Student: The target is the ribosomal processing cysteine protease Prp from Pseudothermotoga: MIKASFASTNGHYVSFSFEGHSGLDVKGKDIVCAAVSTLAQHTARMLEKRCGAIVEKKRARLTVQIPCPSELSDFLVEELHESVEDIRSQYPRNLSVEVKVNEDRHTVVRS

The starting design is a 90-residue minibinder: SVKKDLKELKKLAKKALDSDDEEEQEKYLDEIEEIFKDDEDELREFVLPFIKKVKDVVKAFKEQGQENAAKIILKIFIKDLYEIAKALAQ

In silico complex, binder last:
Amino acid sequence: MIKASFASTNGHYVSFSFEGHSGLDVKGKDIVCAAVSTLAQHTARMLEKRCGAIVEKKRARLTVQIPCPSELSDFLVEELHESVEDIRSQYPRNLSVEVKVNEDRHTVVRS
Amino acid sequence: SVKKDLKELKKLAKKALDSDDEEEQEKYLDEIEEIFKDDEDELREFVLPFIKKVKDVVKAFKEQGQENAAKIILKIFIKDLYEIAKALAQ
């Protein structure tokens, strides 16, 4: 199973990660992993070159941190998030998506 | 120029996205590749490797008998390319 995680703080994406895939296609028979990896690496490369993102590639894990979010970085991450959700709708047992949102605590009212 | 190539990328990606015919979609991706093959602007290194991976992944889905999923995955990839091109054009 591939685990995608997106984190936002005060309305800005600050990081995302993908676990259970590798940039070297170590598990080459997993076509869902290949599809997700293609999108994630494309977005990560754009974010690194254009938005100052910090990209870490480890065995079966991709992590991207965005120290200085911008309108462009938020757009690129949102497009990745939407595309990953579209893949998950087709492969719900192979891909999970988590979104972590951190907001100003004194304004949050649940229910 | 980068601005001209970006306009053409956005236009062709939009045509591919609006198509329901896989062969037509792939022809638009081929047209995008031709634009960037001889162009040495900064977009080439993002566009050409991505299209190559798109073709390889879609082929892998078809080879595993997942032709319907291949169509869906191709459309997701084309949408990603179009939206990135649109964002860069602003």

Where do they meet?

Tutor: Binder helices 3 and 4 lie against a mostly helical surface. The target offers a hydrophobic patch around Ile31, Ala35, Ile87 and Tyr91, a middle region around Leu39 and His42, a basic cluster of Arg45, Lys49 and Arg50, and an acidic stretch including Glu79, Glu82 and Asp86. Every structure and binding effect we discuss is computed, not measured.

Student: Taking the starting design as the reference, what does I76F do?

Tutor: It is predicted to diminish binding greatly. Binder Ile76, in helix 4, rests against target Ser83, Asp86 and Ile87. A phenyl ring may be too bulky there, but the mutant cannot be placed reliably, so its contacts are unknown.

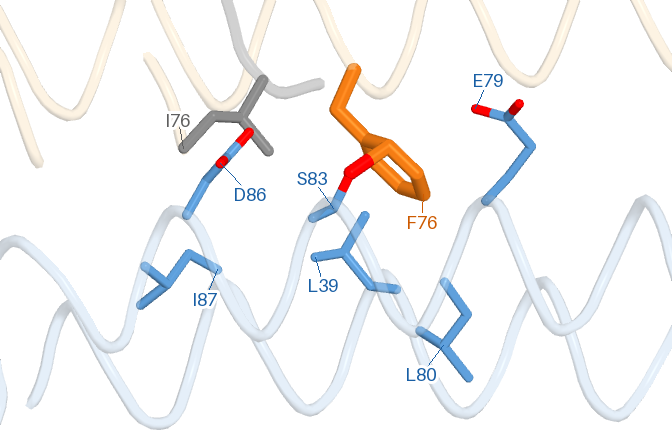
I76F near target Ser83, Asp86 and Ile87, with the old side chain gray, the new one orange and target residues blue. Dashes in these pictures mark polar contacts in a single prediction; a bond that most other predictions lack is treated as absent in the text.

Student: What about Q66E, in the loop between those helices?

Tutor: This is predicted to boost binding, and becomes the reference. Glutamate keeps the hydrogen bond to target Tyr91 and adds contact with Ile31. Its carboxylate may be a better acceptor for the tyrosine hydroxyl.

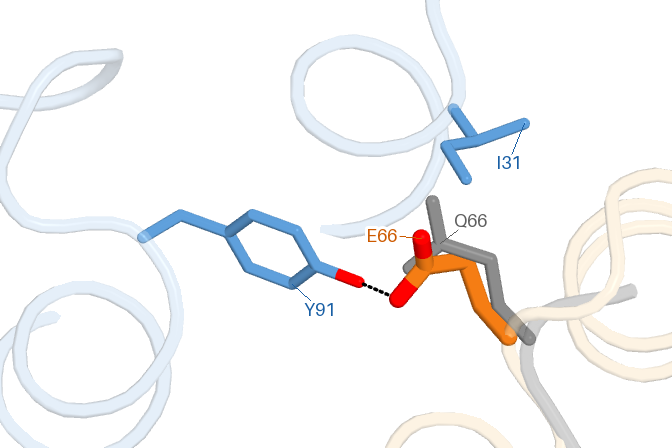
Q66E beside target Ile31 and Tyr91.

Student: And F46Y/F61A, in helix 3?

Tutor: The pair is predicted to diminish binding. Binder Tyr46 keeps the old contacts with target Arg45, Met46 and Lys49. Binder Ala61 still reaches target Ile31 but loses Ala35 and Tyr91, and the loop's hydrogen bond goes. The missing ring is the likelier cause, though neither change is isolated.

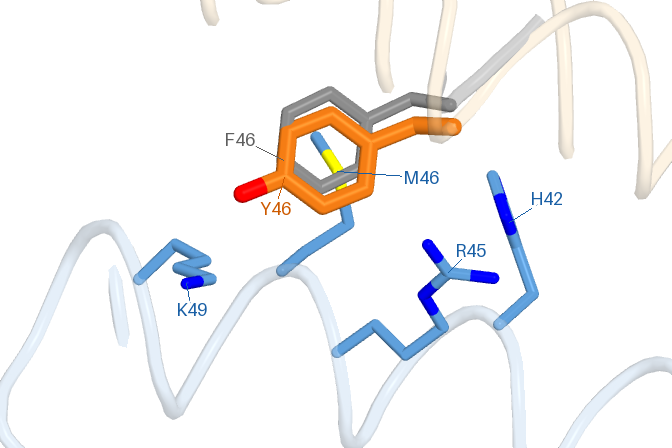
F46Y beside target Arg45, Met46 and Lys49.

Student: How does F46Q fare?

Tutor: Predicted binding is about the same, so the reference stands. Glutamine retains target Arg45 and Met46 while letting go of Lys49, suggesting that this position needs no aromatic ring.

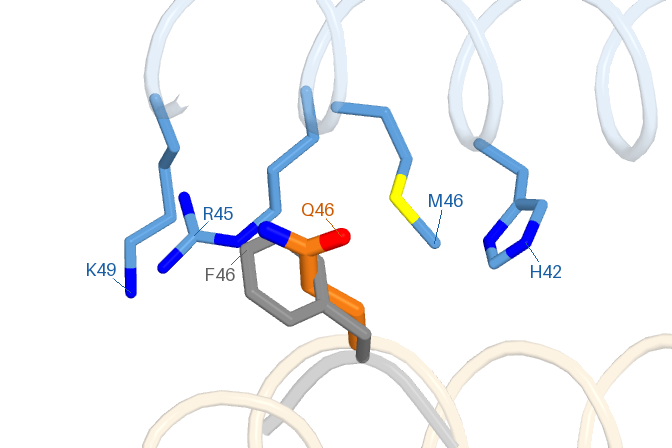
F46Q near target Arg45, Met46 and Lys49.

Student: What happens with L43F/I76V?

Tutor: Together they are predicted to diminish binding. Binder Phe43 leans on target Arg50, which leucine only grazes. However, the shorter binder Val76 loses target Ile87, and binder Ile73 loses target Ala35. The lost hydrophobic packing may outweigh the gain.

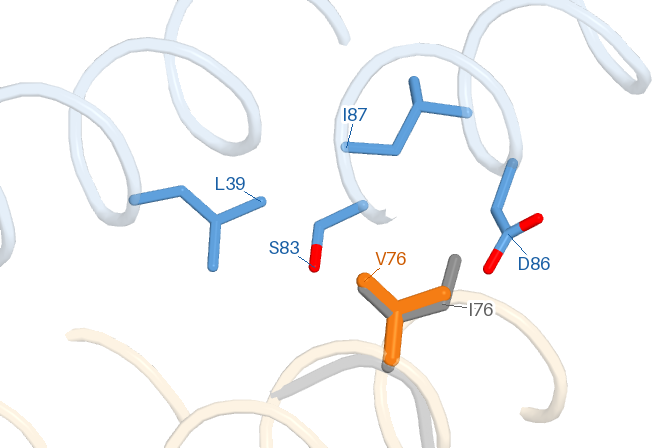
I76V beside target Ser83, Asp86 and Ile87.

Student: And F61I?

Tutor: That is predicted to diminish binding sharply. Isoleucine keeps target Ile31 but not Ala35 or Tyr91. Binder Glu66 also loses its hydrogen bond, and binder Ile73 leaves target Ile87. Hydrophobicity alone seems insufficient: the long, flat ring apparently fills this patch and supports its neighbours.

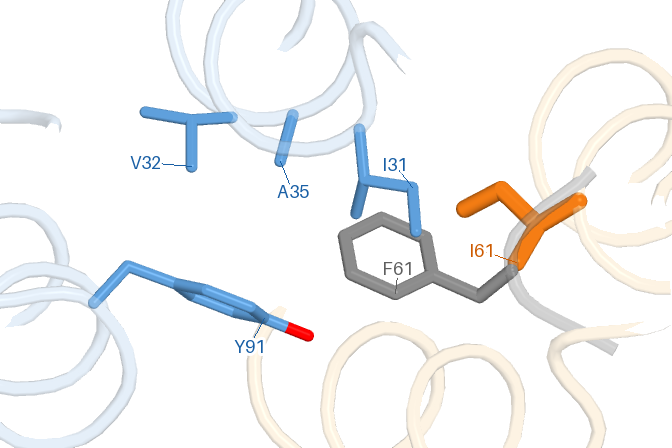
F61I among target Ile31, Ala35 and Tyr91.

Student: What about F61K/I73L?

Tutor: This mutant is predicted to diminish binding greatly. Binder Leu73 preserves contact with target Ala35 and Ile87, but binder Lys61 holds only target Ile31. Replacing the ring with a charge in a nonpolar patch is plausibly costly, although the leucine may contribute.

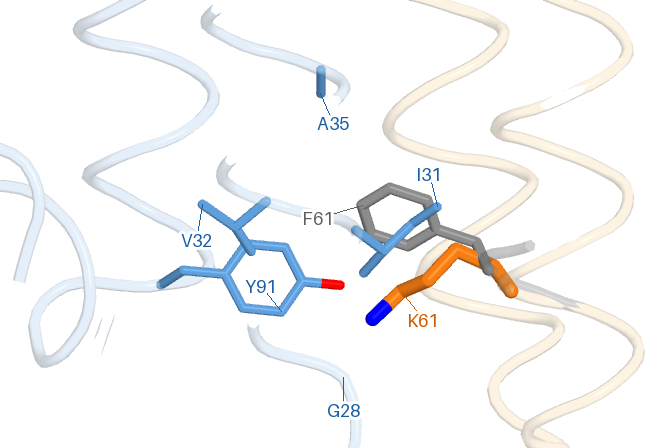
F61K among target Ile31, Ala35 and Tyr91.

Student: And K79R/E83D, in helix 4?

Tutor: Binding is predicted to hold steady. Binder Arg79 moves the salt bridge from target Glu82 to Asp86. Binder Asp83, like the glutamate, touches target Phe75 and sits near the similarly charged Glu79. The charge pattern is preserved, and neither substitution is kept.

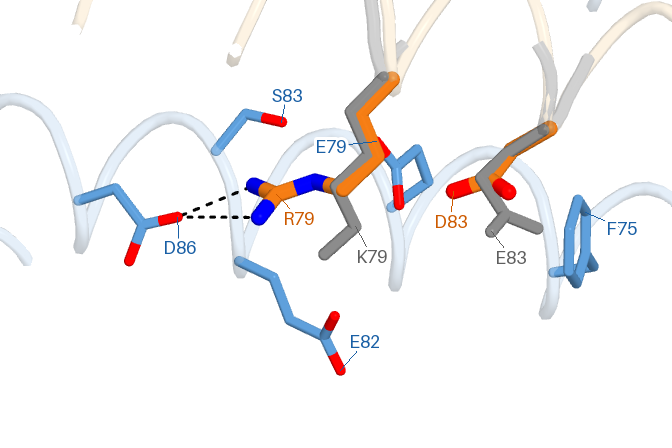
K79R/E83D facing target Phe75, Glu79, Glu82 and Asp86.

Student: What does E42I/Q64Y do?

Tutor: It is predicted to diminish binding. Binder Ile42 trades a faint contact with target Arg50 for packing against Lys49, while binder Tyr64 keeps glutamine's partner, target Ile31. Elsewhere, contacts are both gained and lost, leaving no clear explanation.

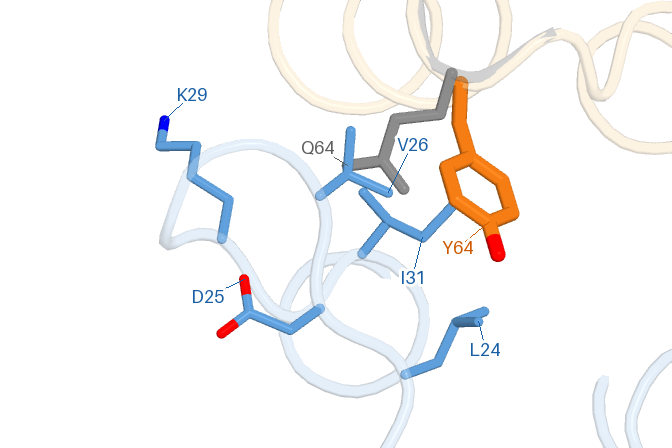
Q64Y near target Val26, Lys29 and Ile31.

Student: And E45R, in helix 3?

Tutor: The reversal is predicted to diminish binding severely. Binder Glu45 forms a salt bridge and a backbone hydrogen bond with target Arg45. The new arginine loses both, and is probably repelled by the basic cluster.

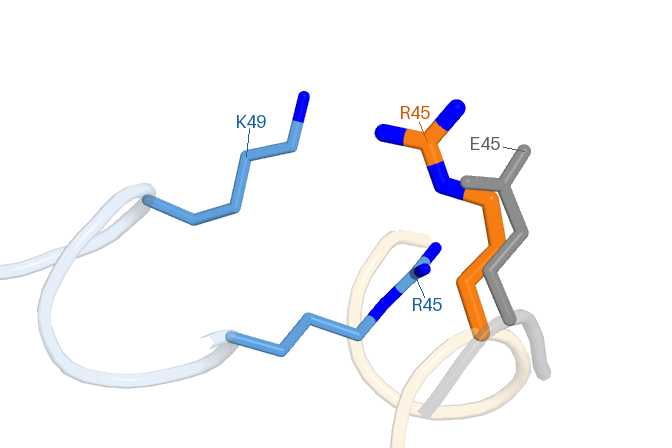
E45R facing target Arg45 and Lys49.

Student: How about E42Q/I73F?

Tutor: These are predicted to diminish binding greatly. Binder position 42 stays peripheral. Binder Phe73 adds target Ile31 and Tyr91 to the existing Ala35 and Ile87, yet binder Phe61 loses target Ala35 and the loop's hydrogen bond disappears. An extra ring may crowd an already filled patch.

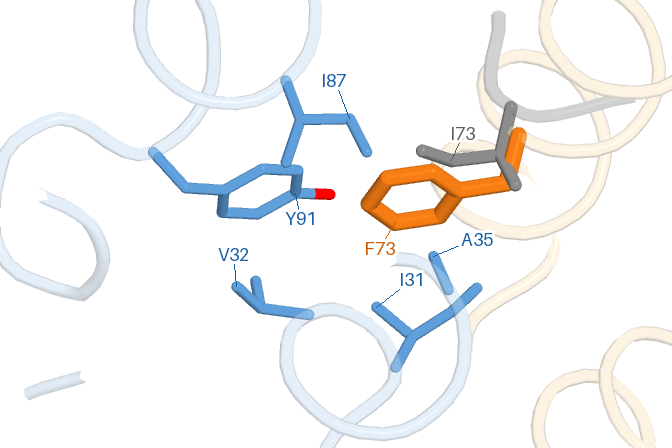
I73F among target Ile31, Ala35, Ile87 and Tyr91.

Student: And A69G/I84T, in helix 4?

Tutor: This pair is predicted to boost binding, and joins Q66E in the reference. Binder Gly69 largely withdraws from target Tyr91, while binder Thr84 keeps target Leu76 and takes over the Met46 contact from binder Leu88. Binder Gln64 gains a hydrogen bond to the backbone of target Gly28. Smaller side chains may let the helices settle better, but neither substitution can be credited alone.

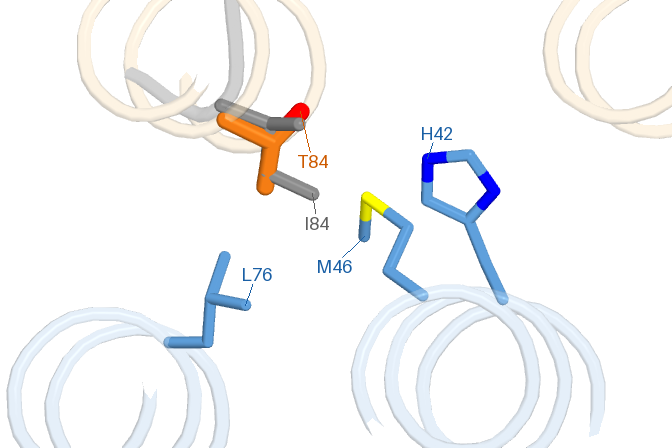
I84T near target His42, Met46 and Leu76.

Student: What does E42S do?

Tutor: It leaves predicted binding essentially unchanged. In this reference, binder Glu42 forms a salt bridge with target Arg50, whereas serine finds no lasting partner. That bridge seems to be worth little, as is common for charges accessible to water.

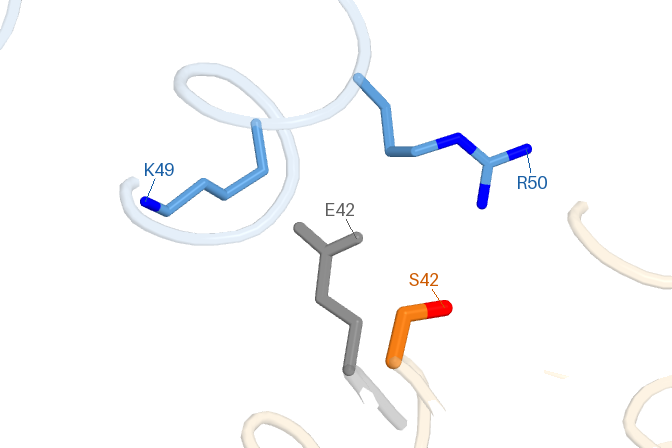
E42S near target Lys49 and Arg50.

Student: And E66I/A87L?

Tutor: The combination is predicted to diminish binding greatly. Binder Leu87 reaches target Leu72 as well as Phe75, but binder Ile66 cannot hydrogen bond to target Tyr91 and only skims Ile31. Binder Phe61 also slips off target Ala35. Disruption around the loop is a plausible cause.

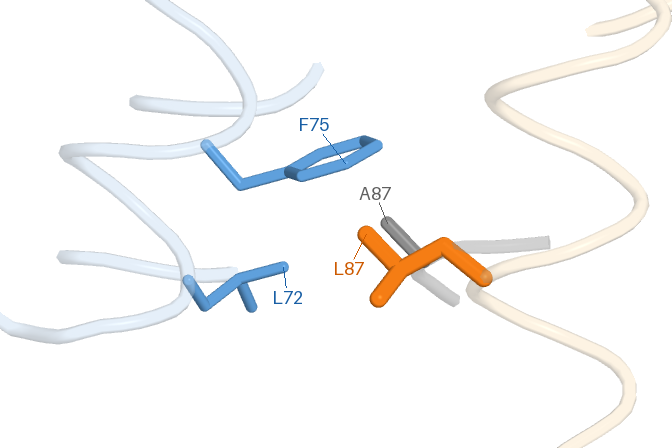
A87L beside target Leu72 and Phe75.

Student: What about E42H?

Tutor: No real change in binding is predicted. Histidine gives up the bridge to target Arg50 and merely brushes Lys49, again suggesting a tolerant position.

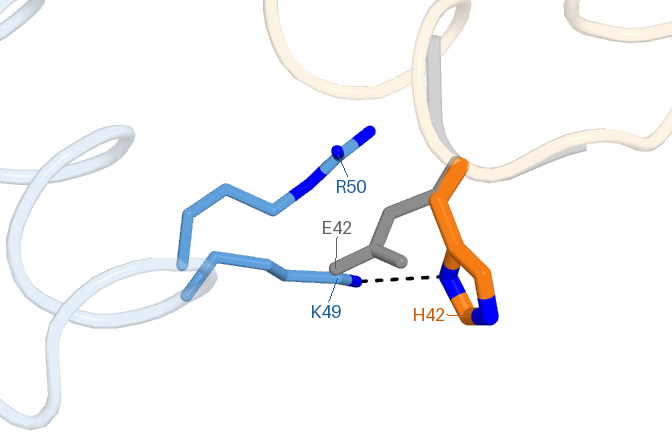
E42H near target Lys49 and Arg50.

Student: And K53R, in helix 3?

Tutor: Predicted binding stays level, so the reference keeps lysine. Both long, positive side chains lie against target Thr38 and appear interchangeable.

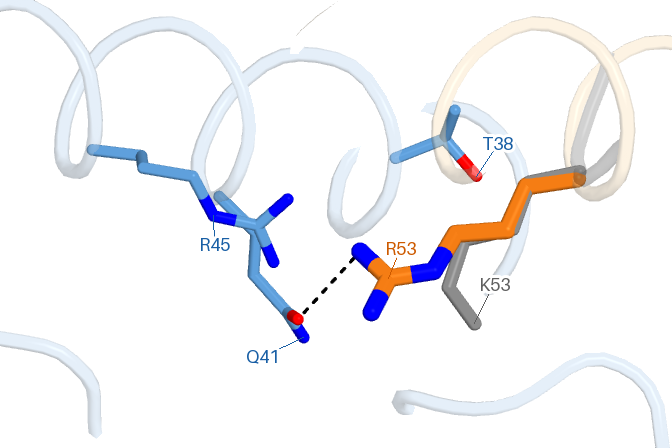
K53R near target Thr38, Gln41 and Arg45.

Student: How does F50Y/E66M/E83D fare?

Tutor: It is predicted to diminish binding. Binder Tyr50 retains target Thr38 and His42, and binder Asp83 retains target Phe75 and Glu79. Binder Met66 touches target Tyr91 without the hydrogen bond and loses Ile31. This points toward the loop, without excluding the other substitutions.

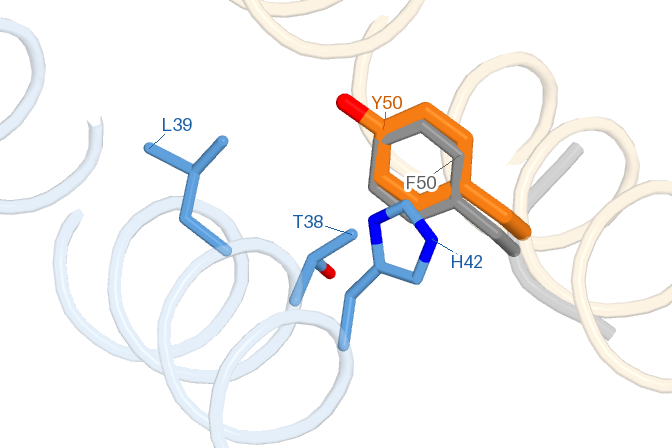
F50Y beside target Thr38, Leu39 and His42.

Student: And F46D?

Tutor: Binding is predicted to stay about the same, so the reference holds. Aspartate forms salt bridges with target Arg45, Lys49 and Arg50 and still touches Met46. Those attractions may only repay the loss of the ring and the cost of stripping water from the charges.

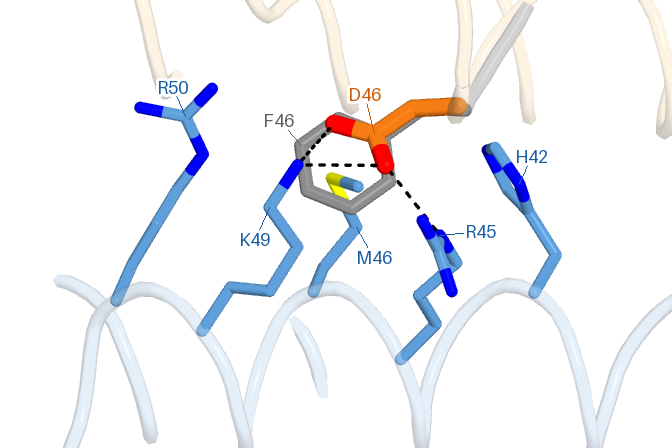
F46D among target Arg45, Met46, Lys49 and Arg50.

Student: What about F46D/D80F/A87K?

Tutor: This mutant is predicted to boost binding, and becomes the reference. Binder Asp46 pairs with target Arg45 and Lys49. Binder Phe80 keeps target Leu39, adds His42, and replaces a like-charge approach to Glu79 with packing. Binder Lys87 keeps target Phe75, adds Leu72 and forms a salt bridge with Glu71. Since F46D alone is neutral, the gain probably involves one or both helix 4 substitutions.

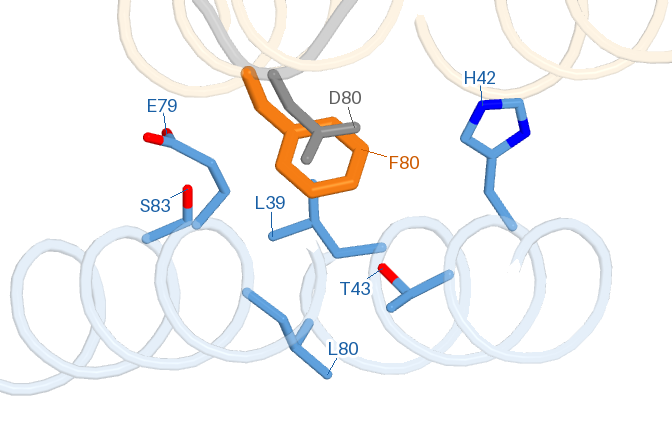
D80F among target Leu39, His42 and Glu79.

Student: Which design is best overall?

Tutor: The one carrying F46D/Q66E/A69G/D80F/I84T/A87K, which together are predicted to boost binding greatly over the start, with a confidently modelled interface. Its sequence is: SVKKDLKELKKLAKKALDSDDEEEQEKYLDEIEEIFKDDEDELREDVLPFIKKVKDVVKAFKEQGEENGAKIILKIFIKFLYETAKKLAQ

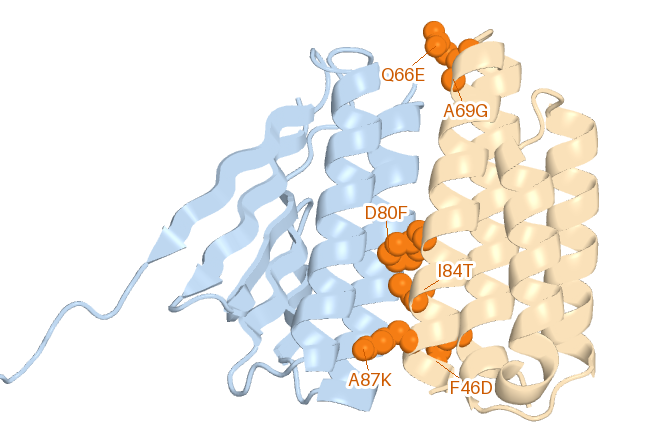
The final complex, with the target pale blue, the binder pale orange and side chains that differ from the start as orange spheres.

Student: So what does this target want from a binder?

Tutor: The predictions favor a closely fitted hydrophobic core: binder Phe61 against target Ile31, Ala35 and Tyr91, with binder Ile73 and Ile76 against target Ile87. Beside them, the loop does best with a hydrogen bond acceptor, binder Glu66. Binder Phe50, Val57 and Phe77 extend the packing, though their individual contributions are untested.

They also favor complementary charge, especially binder Glu45 facing the basic cluster. Along helix 4, Gly69 with Thr84, and aromatic Phe80 with positive Lys87, are favored, but the evidence comes only from combinations. Binder positions 42 and 46 tolerate varied side chains, and 53 accepts lysine or arginine.

The predictions argue against replacing the ring at binder position 61, putting a ring at 76, or placing a positive charge at 45. Less directly, they disfavor enlarging 73, shortening 76 or making 66 nonpolar.